# Mutations in a nanobody designed against a Streptomyces recombinase domain

The nanobody covered one face of a helix and the neighbouring strand region of its target, a resolvase/invertase-type recombinase catalytic domain-containing protein from an unclassified Streptomyces. All structures, and every gain, loss or tie described here, were computed rather than measured.

Target sequence: MKPIYGYLRLLPGLDATTERRLIHQLADFAGAEGFTLTEVFVEQRWQHLTALTALTQRCQADGVNNIVVPSPEHLSTMPELCTLAQQDLQGAIGGVVWIAGNTTTQESPCSLTIPQDGGHP

Starting nanobody: EVQLQESGGGLVQAGGSLRLSCAASGRIPDRYFIGWFRQAPGKEREFVAEILWGGGFTYYADSVKGRFTISRDNAKNTVYLQMNSLKPEDTAVYYCAAYSASDEDAAYWGQGTQVTVSS

The two are predicted to dock like this:
Amino acid sequence: MKPIYGYLRLLPGLDATTERRLIHQLADFAGAEGFTLTEVFVEQRWQHLTALTALTQRCQADGVNNIVVPSPEHLSTMPELCTLAQQDLQGAIGGVVWIAGNTTTQESPCSLTIPQDGGHP
Amino acid sequence: EVQLQESGGGLVQAGGSLRLSCAASGRIPDRYFIGWFRQAPGKEREFVAEILWGGGFTYYADSVKGRFTISRDNAKNTVYLQMNSLKPEDTAVYYCAAYSASDEDAAYWGQGTQVTVSS
């Protein structure tokens, strides 16, 4: 089974019950997708990147190429930047950043995509 | 189909140590946690610690961090809770449980083991 690390950011006002619920979501994702989840990095000060930096260094050191987050806001609290943040992190680990809350009915993260002019020539 | 059996409870003086065991019969899916919960008289059951069966990730309640350690032995299908630096407020019936976020209604519980910490 492939290794995966988790990452989440504690937004202001979140408690231990919410943190644990998010960790359970990451564990369910890992099990469903055939990953082994061994570490979860938590950004205790939500506007900082200390845990994300440590996670990236650990991925590089351990050869872990998969990260999972609960939802896009854990990558960036600015929705316009979540795709860029995801791409940057994927580049840094040489792999894939997964979003556990993603469903098959949702489009790619944070992109605004519509067919131009409804398909008219 | 998972049955859980706790053991190792008892009476211990403050500052002492105990090791609880949770033996599981049956297969535990990799996505399941095995966790310890405790309930003191007149209080709600509270989370203590859990370990993810497949990956071994551990998580602790703040009140026990640095004093308690959860571990597993996959060959014996058993989870351990090493409790050090015990305090009178750790006195409770300790339960182990097997669960996942997607199977909340399918949680499996042991019968409980009493831990009493005297001052």
């Amino acid at each position: 089974m492939k290794p995966i690390y988790g990452y989440l950011r504690l937004l202001p006002g979140l408690d231990a019950t919410t943190e644990r619920r998010l960790i359970h979501q990451l564990a369910d994702f890992a099990g469903a997708e055939g990953f082994t989840l061994t570490e979860v990095f938590v950004e205790q000060r939500w506007q900082h990147l200390t845990a994300l930096t440590a996670l990236t260094q650990r991925c590089q050191a351990d050869g872990v190429n998969n990260i999972v987050v609960p939802s896009p806001e854990h990558l960036s609290t600015m929705p316009e930047l979540c795709t860029l943040a995801q791409q940057d992190l994927q580049g840094a680990i040489g792999g894939v950043v997964w979003i556990a809350g993603n469903t098959t009915t949702q489009e790619s993260p944070c992109s605004l995509t519509i067919p131009q002019d409804g398909g008219h020539p | 189909e998972v049955q859980l059996q706790e053991s190792g409870g008892g009476l211990v003086q403050a500052g002492g140590s105990l090791r609880l065991s949770c033996a599981a019969s049956g297969r535990i899916p990799d996505r399941y946690f095995i966790g310890w919960f405790r309930q003191a008289p007149g209080k709600e059951r509270e989370f203590v610690a859990e370990i993810l069966w497949g990956g071994g990730f551990t998580y602790y309640a703040d009140s026990v961090k640095g004093r308690f350690t959860i571990s597993r032995d996959n060959a014996k299908n058993t989870v351990y809770l090493q409790m050090n630096s015990l305090k009178p407020e750790d006195t409770a019936v300790y339960y182990c449980a097997a669960y996942s976020a997607s199977d909340e209604d399918a949680a499996y519980w042991g019968q409980g083991t009493q831990v009493t910490v005297s001052s």

Numbering is sequential along each chain and follows no antibody scheme. The target helix presented E19, R20, I23, H24, A27 and D28, and the strand region ran from T36 to V40. All mutations were in the nanobody. Each candidate was made from, and compared with, the parent sequence, meaning the best design up to that point.

## Candidate 1: F33W

F33W, in CDR1, left computed binding about level. Phenylalanine had rested against target H24 and A27, and the larger indole also reached I23. However, nanobody E50 lost its packing against target R20, and S102 its hydrogen bond to target D28, possibly offsetting the gain. The mutation was not retained.

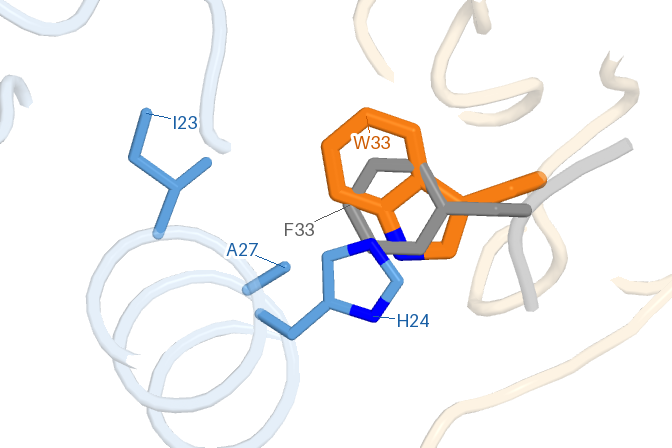
F33W beside target I23, H24 and A27, with the old side chain gray, the new one orange and target residues blue. Throughout, dashed lines are the polar contacts of just the one model drawn; a bond that most other predictions lack is treated as absent in the text.

## Candidate 2: E50D

With E50D in CDR2, predicted binding was weaker. Glutamate had packed against target R20 and H24, forming a salt bridge with the former and a hydrogen bond with the latter. Aspartate kept only the hydrogen bond, probably because it was too short to reach R20. Nanobody Y99 also lost its hydrogen bond to R20, while A101 gained contact with target Q25.

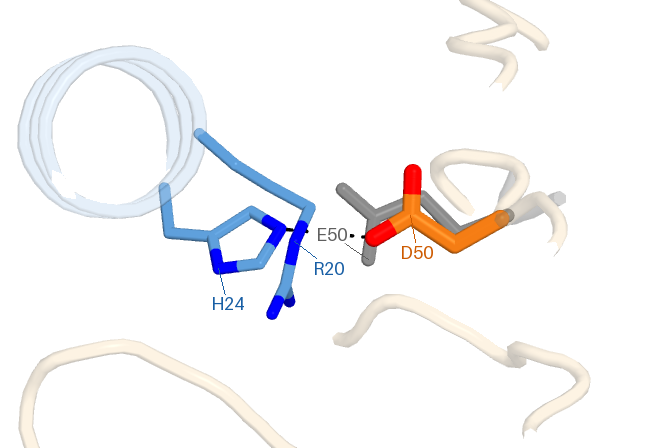
E50D with target R20 and H24.

## Candidate 3: F57E/Y59F/S102H

F57E/Y59F/S102H ranked lower and could not be placed reliably on the target. In CDR2, F57 had contacted target I23, E39 and V40, while Y59 had lain against E19, R20 and I23 and hydrogen-bonded to E19. S102, in CDR3, had hydrogen-bonded to target D28. An acid near E39 and the missing tyrosine hydroxyl were plausible liabilities, but neither was tested alone.

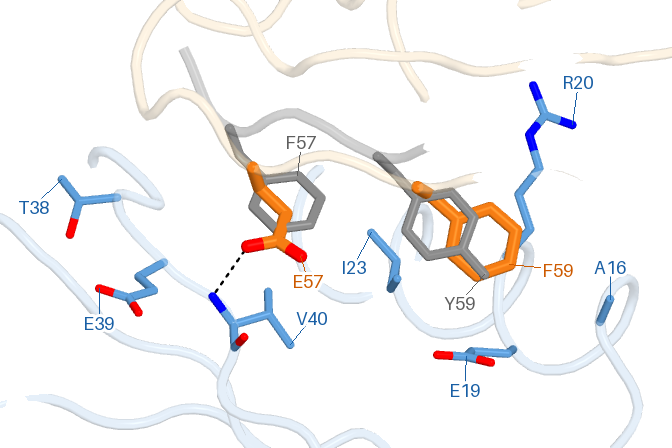
Y59F and F57E near target E19, R20, I23, E39 and V40.

## Candidate 4: Y59R

Computed binding fell sharply with Y59R, and the binding mode became uncertain. Arginine might have paired with target E19, but it removed the ring that had covered R20 and I23 and may have been repelled by R20.

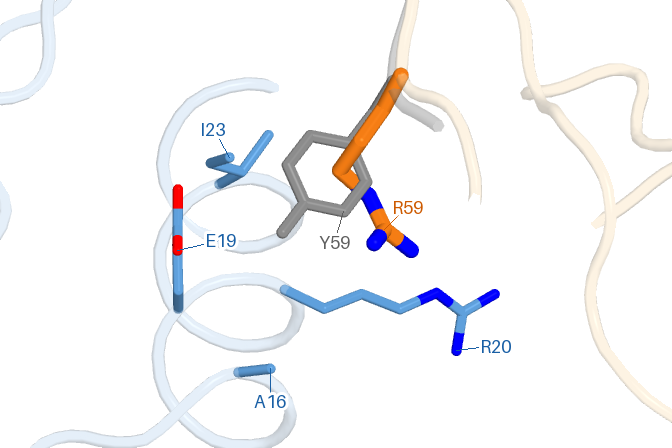
Y59R near target A16, E19, R20 and I23.

## Candidate 5: F33R

F33R ranked far lower, with no dependable model of the complex. Both phenylalanine and tryptophan had covered target H24 and A27, which suggested that this patch suited an aromatic face better than a flexible, charged chain.

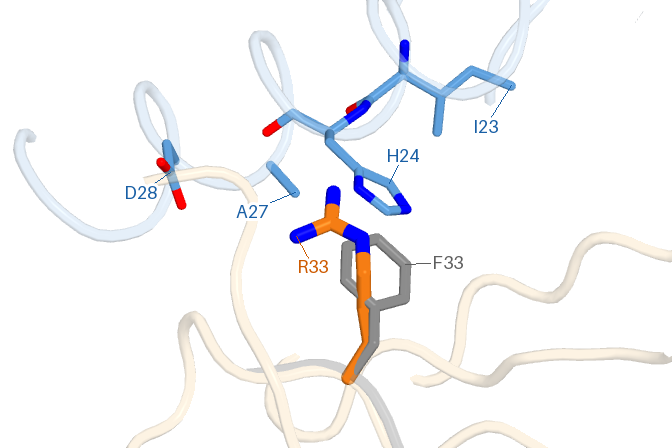
F33R, overlaid on the parent pose, near target I23, H24, A27 and D28.

## Candidate 6: R31L/E50D/Y99M

Predicted binding was much weaker for R31L/E50D/Y99M, whose orientation was unresolved. R31, in CDR1, had only grazed target A27, D28 and G31. Y99, in CDR3, had packed against target H24 and hydrogen-bonded to R20, a bond methionine was ill suited to replace. E50D had been unfavorable alone, but the further loss could not be apportioned.

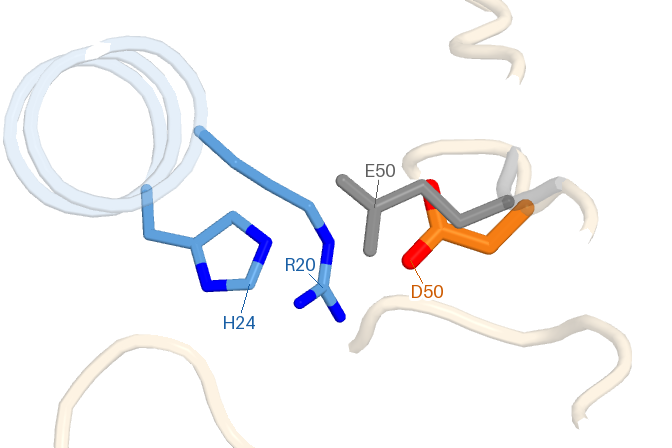
E50D, overlaid on the parent pose, with target R20 and H24.

## Candidate 7: G55R

G55R, in CDR2, drove computed binding far down and left no trustworthy placement. Glycine had sat at the fringe of target T36, L37 and T38, where a long, charged side chain may not have fitted.

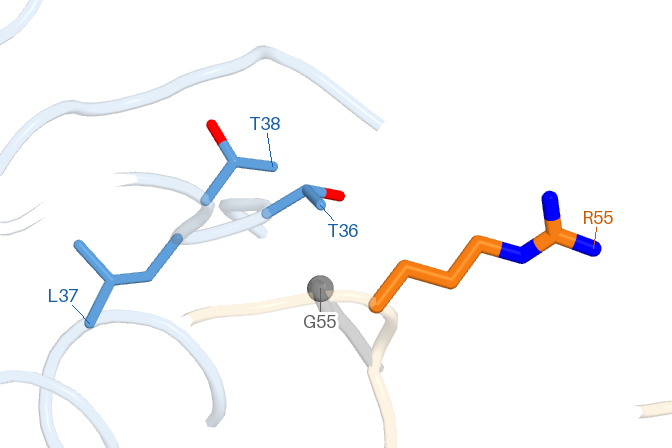
G55R, overlaid on the parent pose, beside target T36, L37 and T38.

## Candidate 8: Y59W

The Y59W candidate ranked lower. Tryptophan still lay against target R20 but gave up the hydrogen bond to E19 and the packing on E19 and I23. Aromatic character alone was apparently insufficient without tyrosine's shape and hydroxyl.

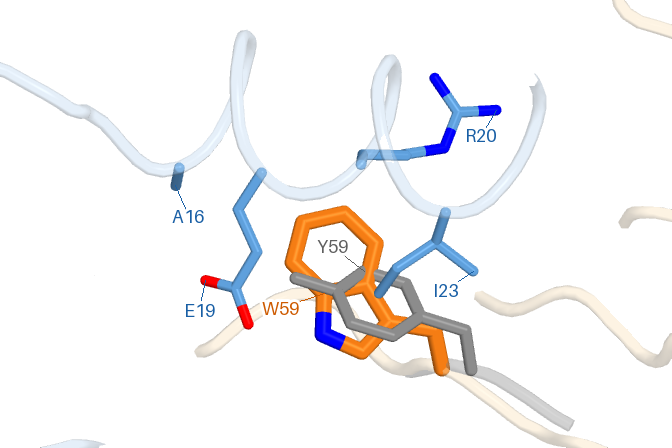
Y59W near target A16, E19, R20 and I23.

## Candidate 9: R31F/F33Q/Y99N

R31F/F33Q/Y99N made predicted binding much weaker, and no reliable complex emerged. Besides altering peripheral R31, it replaced the rings that flanked target H24 with smaller amides, including the tyrosine bonded to R20. Lost packing was a plausible cause, though no single mutation could be blamed.

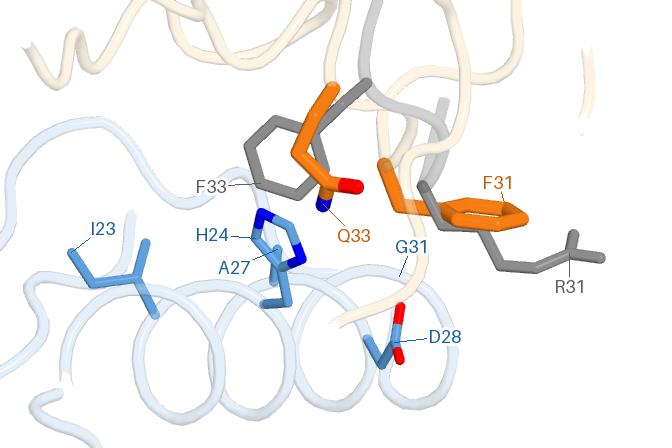
F33Q and R31F near target I23, H24, A27, D28 and G31.

## Candidate 10: F57L

Computed binding went up with F57L. Leucine relinquished target I23, kept E39 and V40, and added L37 and T38. Its branched aliphatic side chain seemed to fit along the strand region better than the flat ring had. This became the parent sequence.

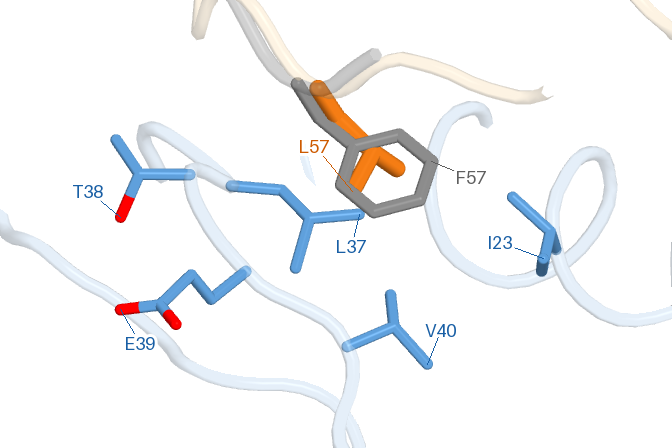
F57L with target I23, L37, T38, E39 and V40.

## Candidate 11: L57I

L57I ranked about the same. Isoleucine preserved the contacts with target L37, T38 and E39 but not V40, suggesting that the site tolerated either branching pattern. Leucine was kept.

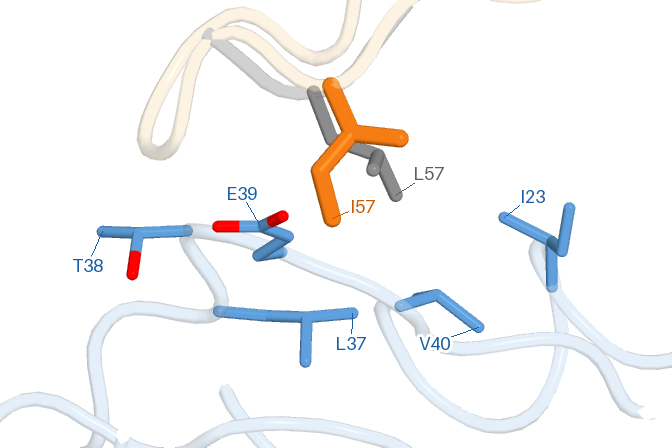
L57I with target I23, L37, T38, E39 and V40.

## Candidate 12: E50T

With E50T, computed binding dropped steeply and the nanobody's position was uncertain. Short, neutral threonine could not form the salt bridge to target R20 and probably lacked the reach to replace glutamate's packing on R20 and H24.

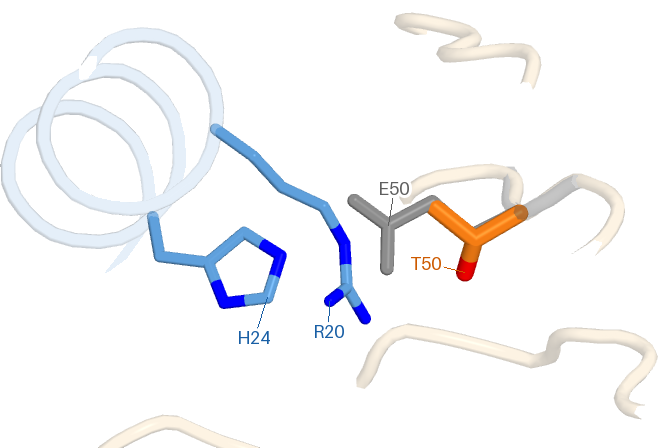
E50T, overlaid on the parent pose, with target R20 and H24.

## Candidate 13: L52Y

Predicted binding was weaker after L52Y in CDR2. Leucine had spanned target A27 and L37. Tyrosine stayed against A27 and hydrogen-bonded to its backbone but lost L37, so the new bond apparently did not make up for a poorer nonpolar fit.

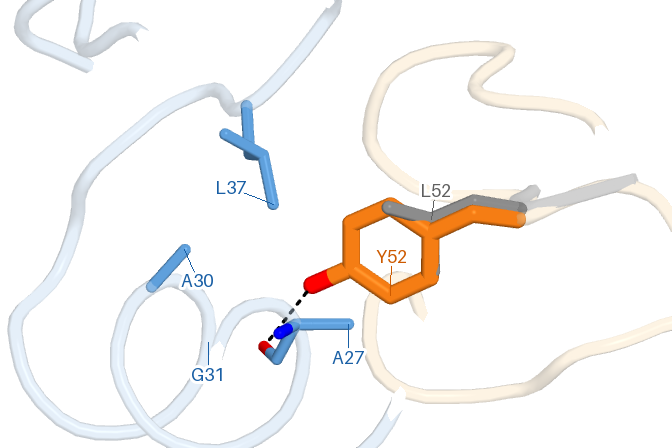
L52Y near target A27, A30, G31 and L37.

## Candidate 14: E50M

E50M ranked far lower and gave no credible binding mode. Methionine offered length but no carboxylate for target R20 and H24. Together with the aspartate and threonine results, this implied that the position needed both charge and reach.

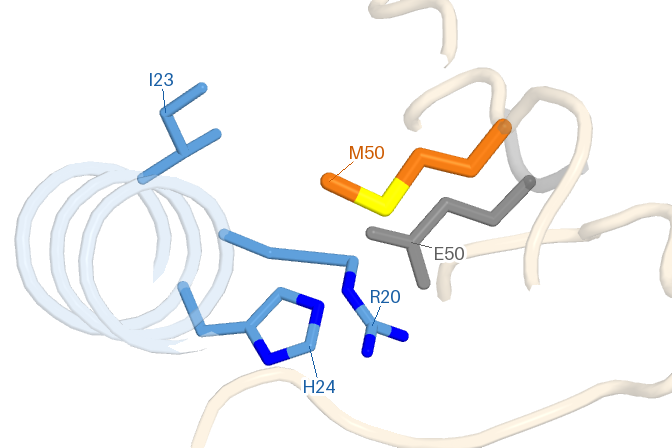
E50M near target R20, I23 and H24.

## Candidate 15: L57K

L57K sent computed binding sharply down, leaving the complex poorly defined. Although target E39 was nearby, leucine had also packed against L37, T38 and V40, and a charged amine was probably costly on this partly nonpolar surface.

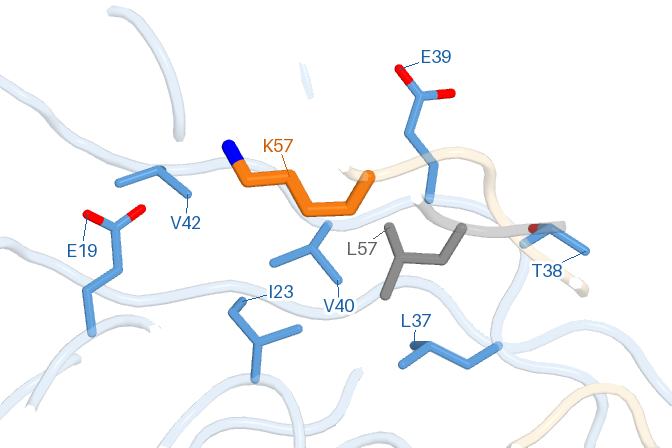
L57K near target I23, L37, T38, E39 and V40.

## Candidate 16: G55S

Predicted binding was stronger with G55S. Where glycine had made only glancing contact, serine hydrogen-bonded to the backbone of target L37 and packed against T38, apparently being small enough to fit where arginine had not.

Contacts also shifted elsewhere. Nanobody A101 gained target A27, and E104 formed a salt bridge with target R20. Nanobody L52 lost target A27 and L37, and S102 lost its backbone hydrogen bond with target D28. G55S joined F57L in the parent sequence.

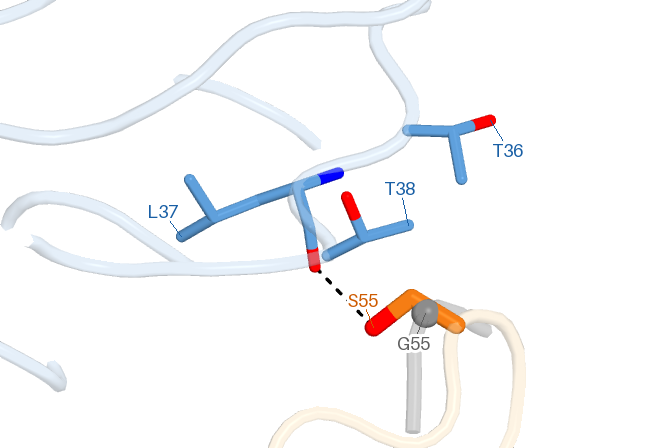
G55S beside target T36, L37 and T38.

## Candidate 17: F33W/A101T/E104D

F33W/A101T/E104D ranked higher. W33 covered target H24 and A27, as phenylalanine had. In CDR3, T101 kept alanine's packing on target H24 and D28, lost A27 and added a hydrogen bond to D28. The shorter D104 made no persistent target contact, giving up the salt bridge to R20, and nanobody S55 no longer packed against target T38.

The threonine hydrogen bond may have helped, but A101T was never isolated, and F33W had been neutral in an earlier background. All three mutations were carried forward.

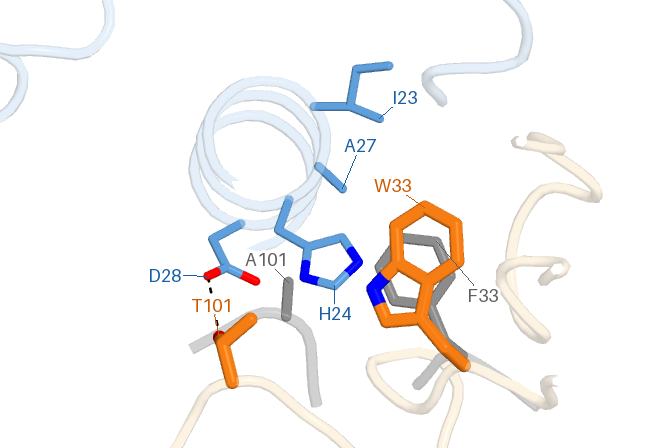
A101T and F33W with target I23, H24, A27 and D28.

## Candidate 18: S55K

Computed binding went far down with S55K. Serine's hydrogen bond to the target L37 backbone disappeared, and lysine merely brushed M1, T36, L37 and T38. As with arginine, a long cation seemed ill suited to this strand edge.

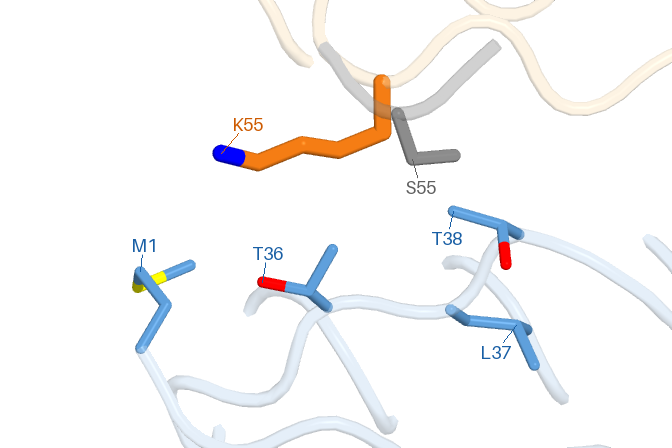
S55K near target M1, T36, L37 and T38.

## Final design and target preferences

The best design was candidate 17, which differed from the start by F33W/G55S/F57L/A101T/E104D. It ranked far higher than the starting nanobody, and its interface was predicted with confidence.

Final nanobody: EVQLQESGGGLVQAGGSLRLSCAASGRIPDRYWIGWFRQAPGKEREFVAEILWGSGLTYYADSVKGRFTISRDNAKNTVYLQMNSLKPEDTAVYYCAAYSTSDDDAAYWGQGTQVTVSS

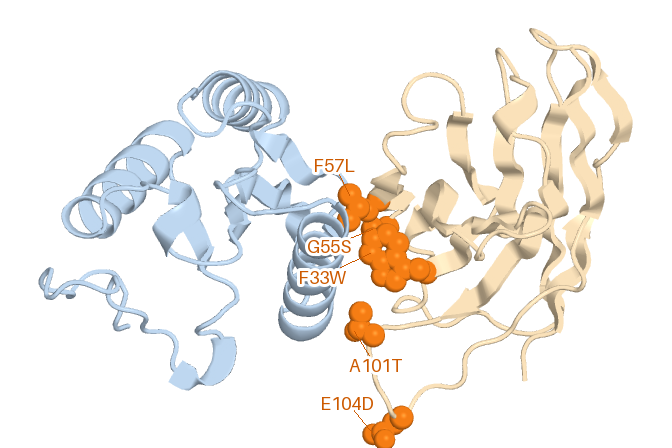
The final complex, with the target pale blue, the nanobody pale orange and side chains that differ from the start as orange spheres.

Along the target helix, the predictions favored glutamate at nanobody position 50 to engage R20 and H24, tyrosine at 59 for E19, R20 and I23, and an aromatic ring at 33 over H24 and A27. Framework F47 and CDR3 Y99 also held target R20, although neither was varied alone. Threonine at 101 supplied a hydrogen bond to target D28, with its individual benefit unresolved.

Along the strand region, the predictions favored leucine or isoleucine at 57 and a small hydrogen-bonding residue, serine, at 55 against the target L37 backbone. They argued against shortening or neutralizing E50, enlarging L52 to tyrosine or Y59 to tryptophan, and placing long, positively charged side chains at 33, 55, 57 or 59, even where an acidic target residue lay nearby.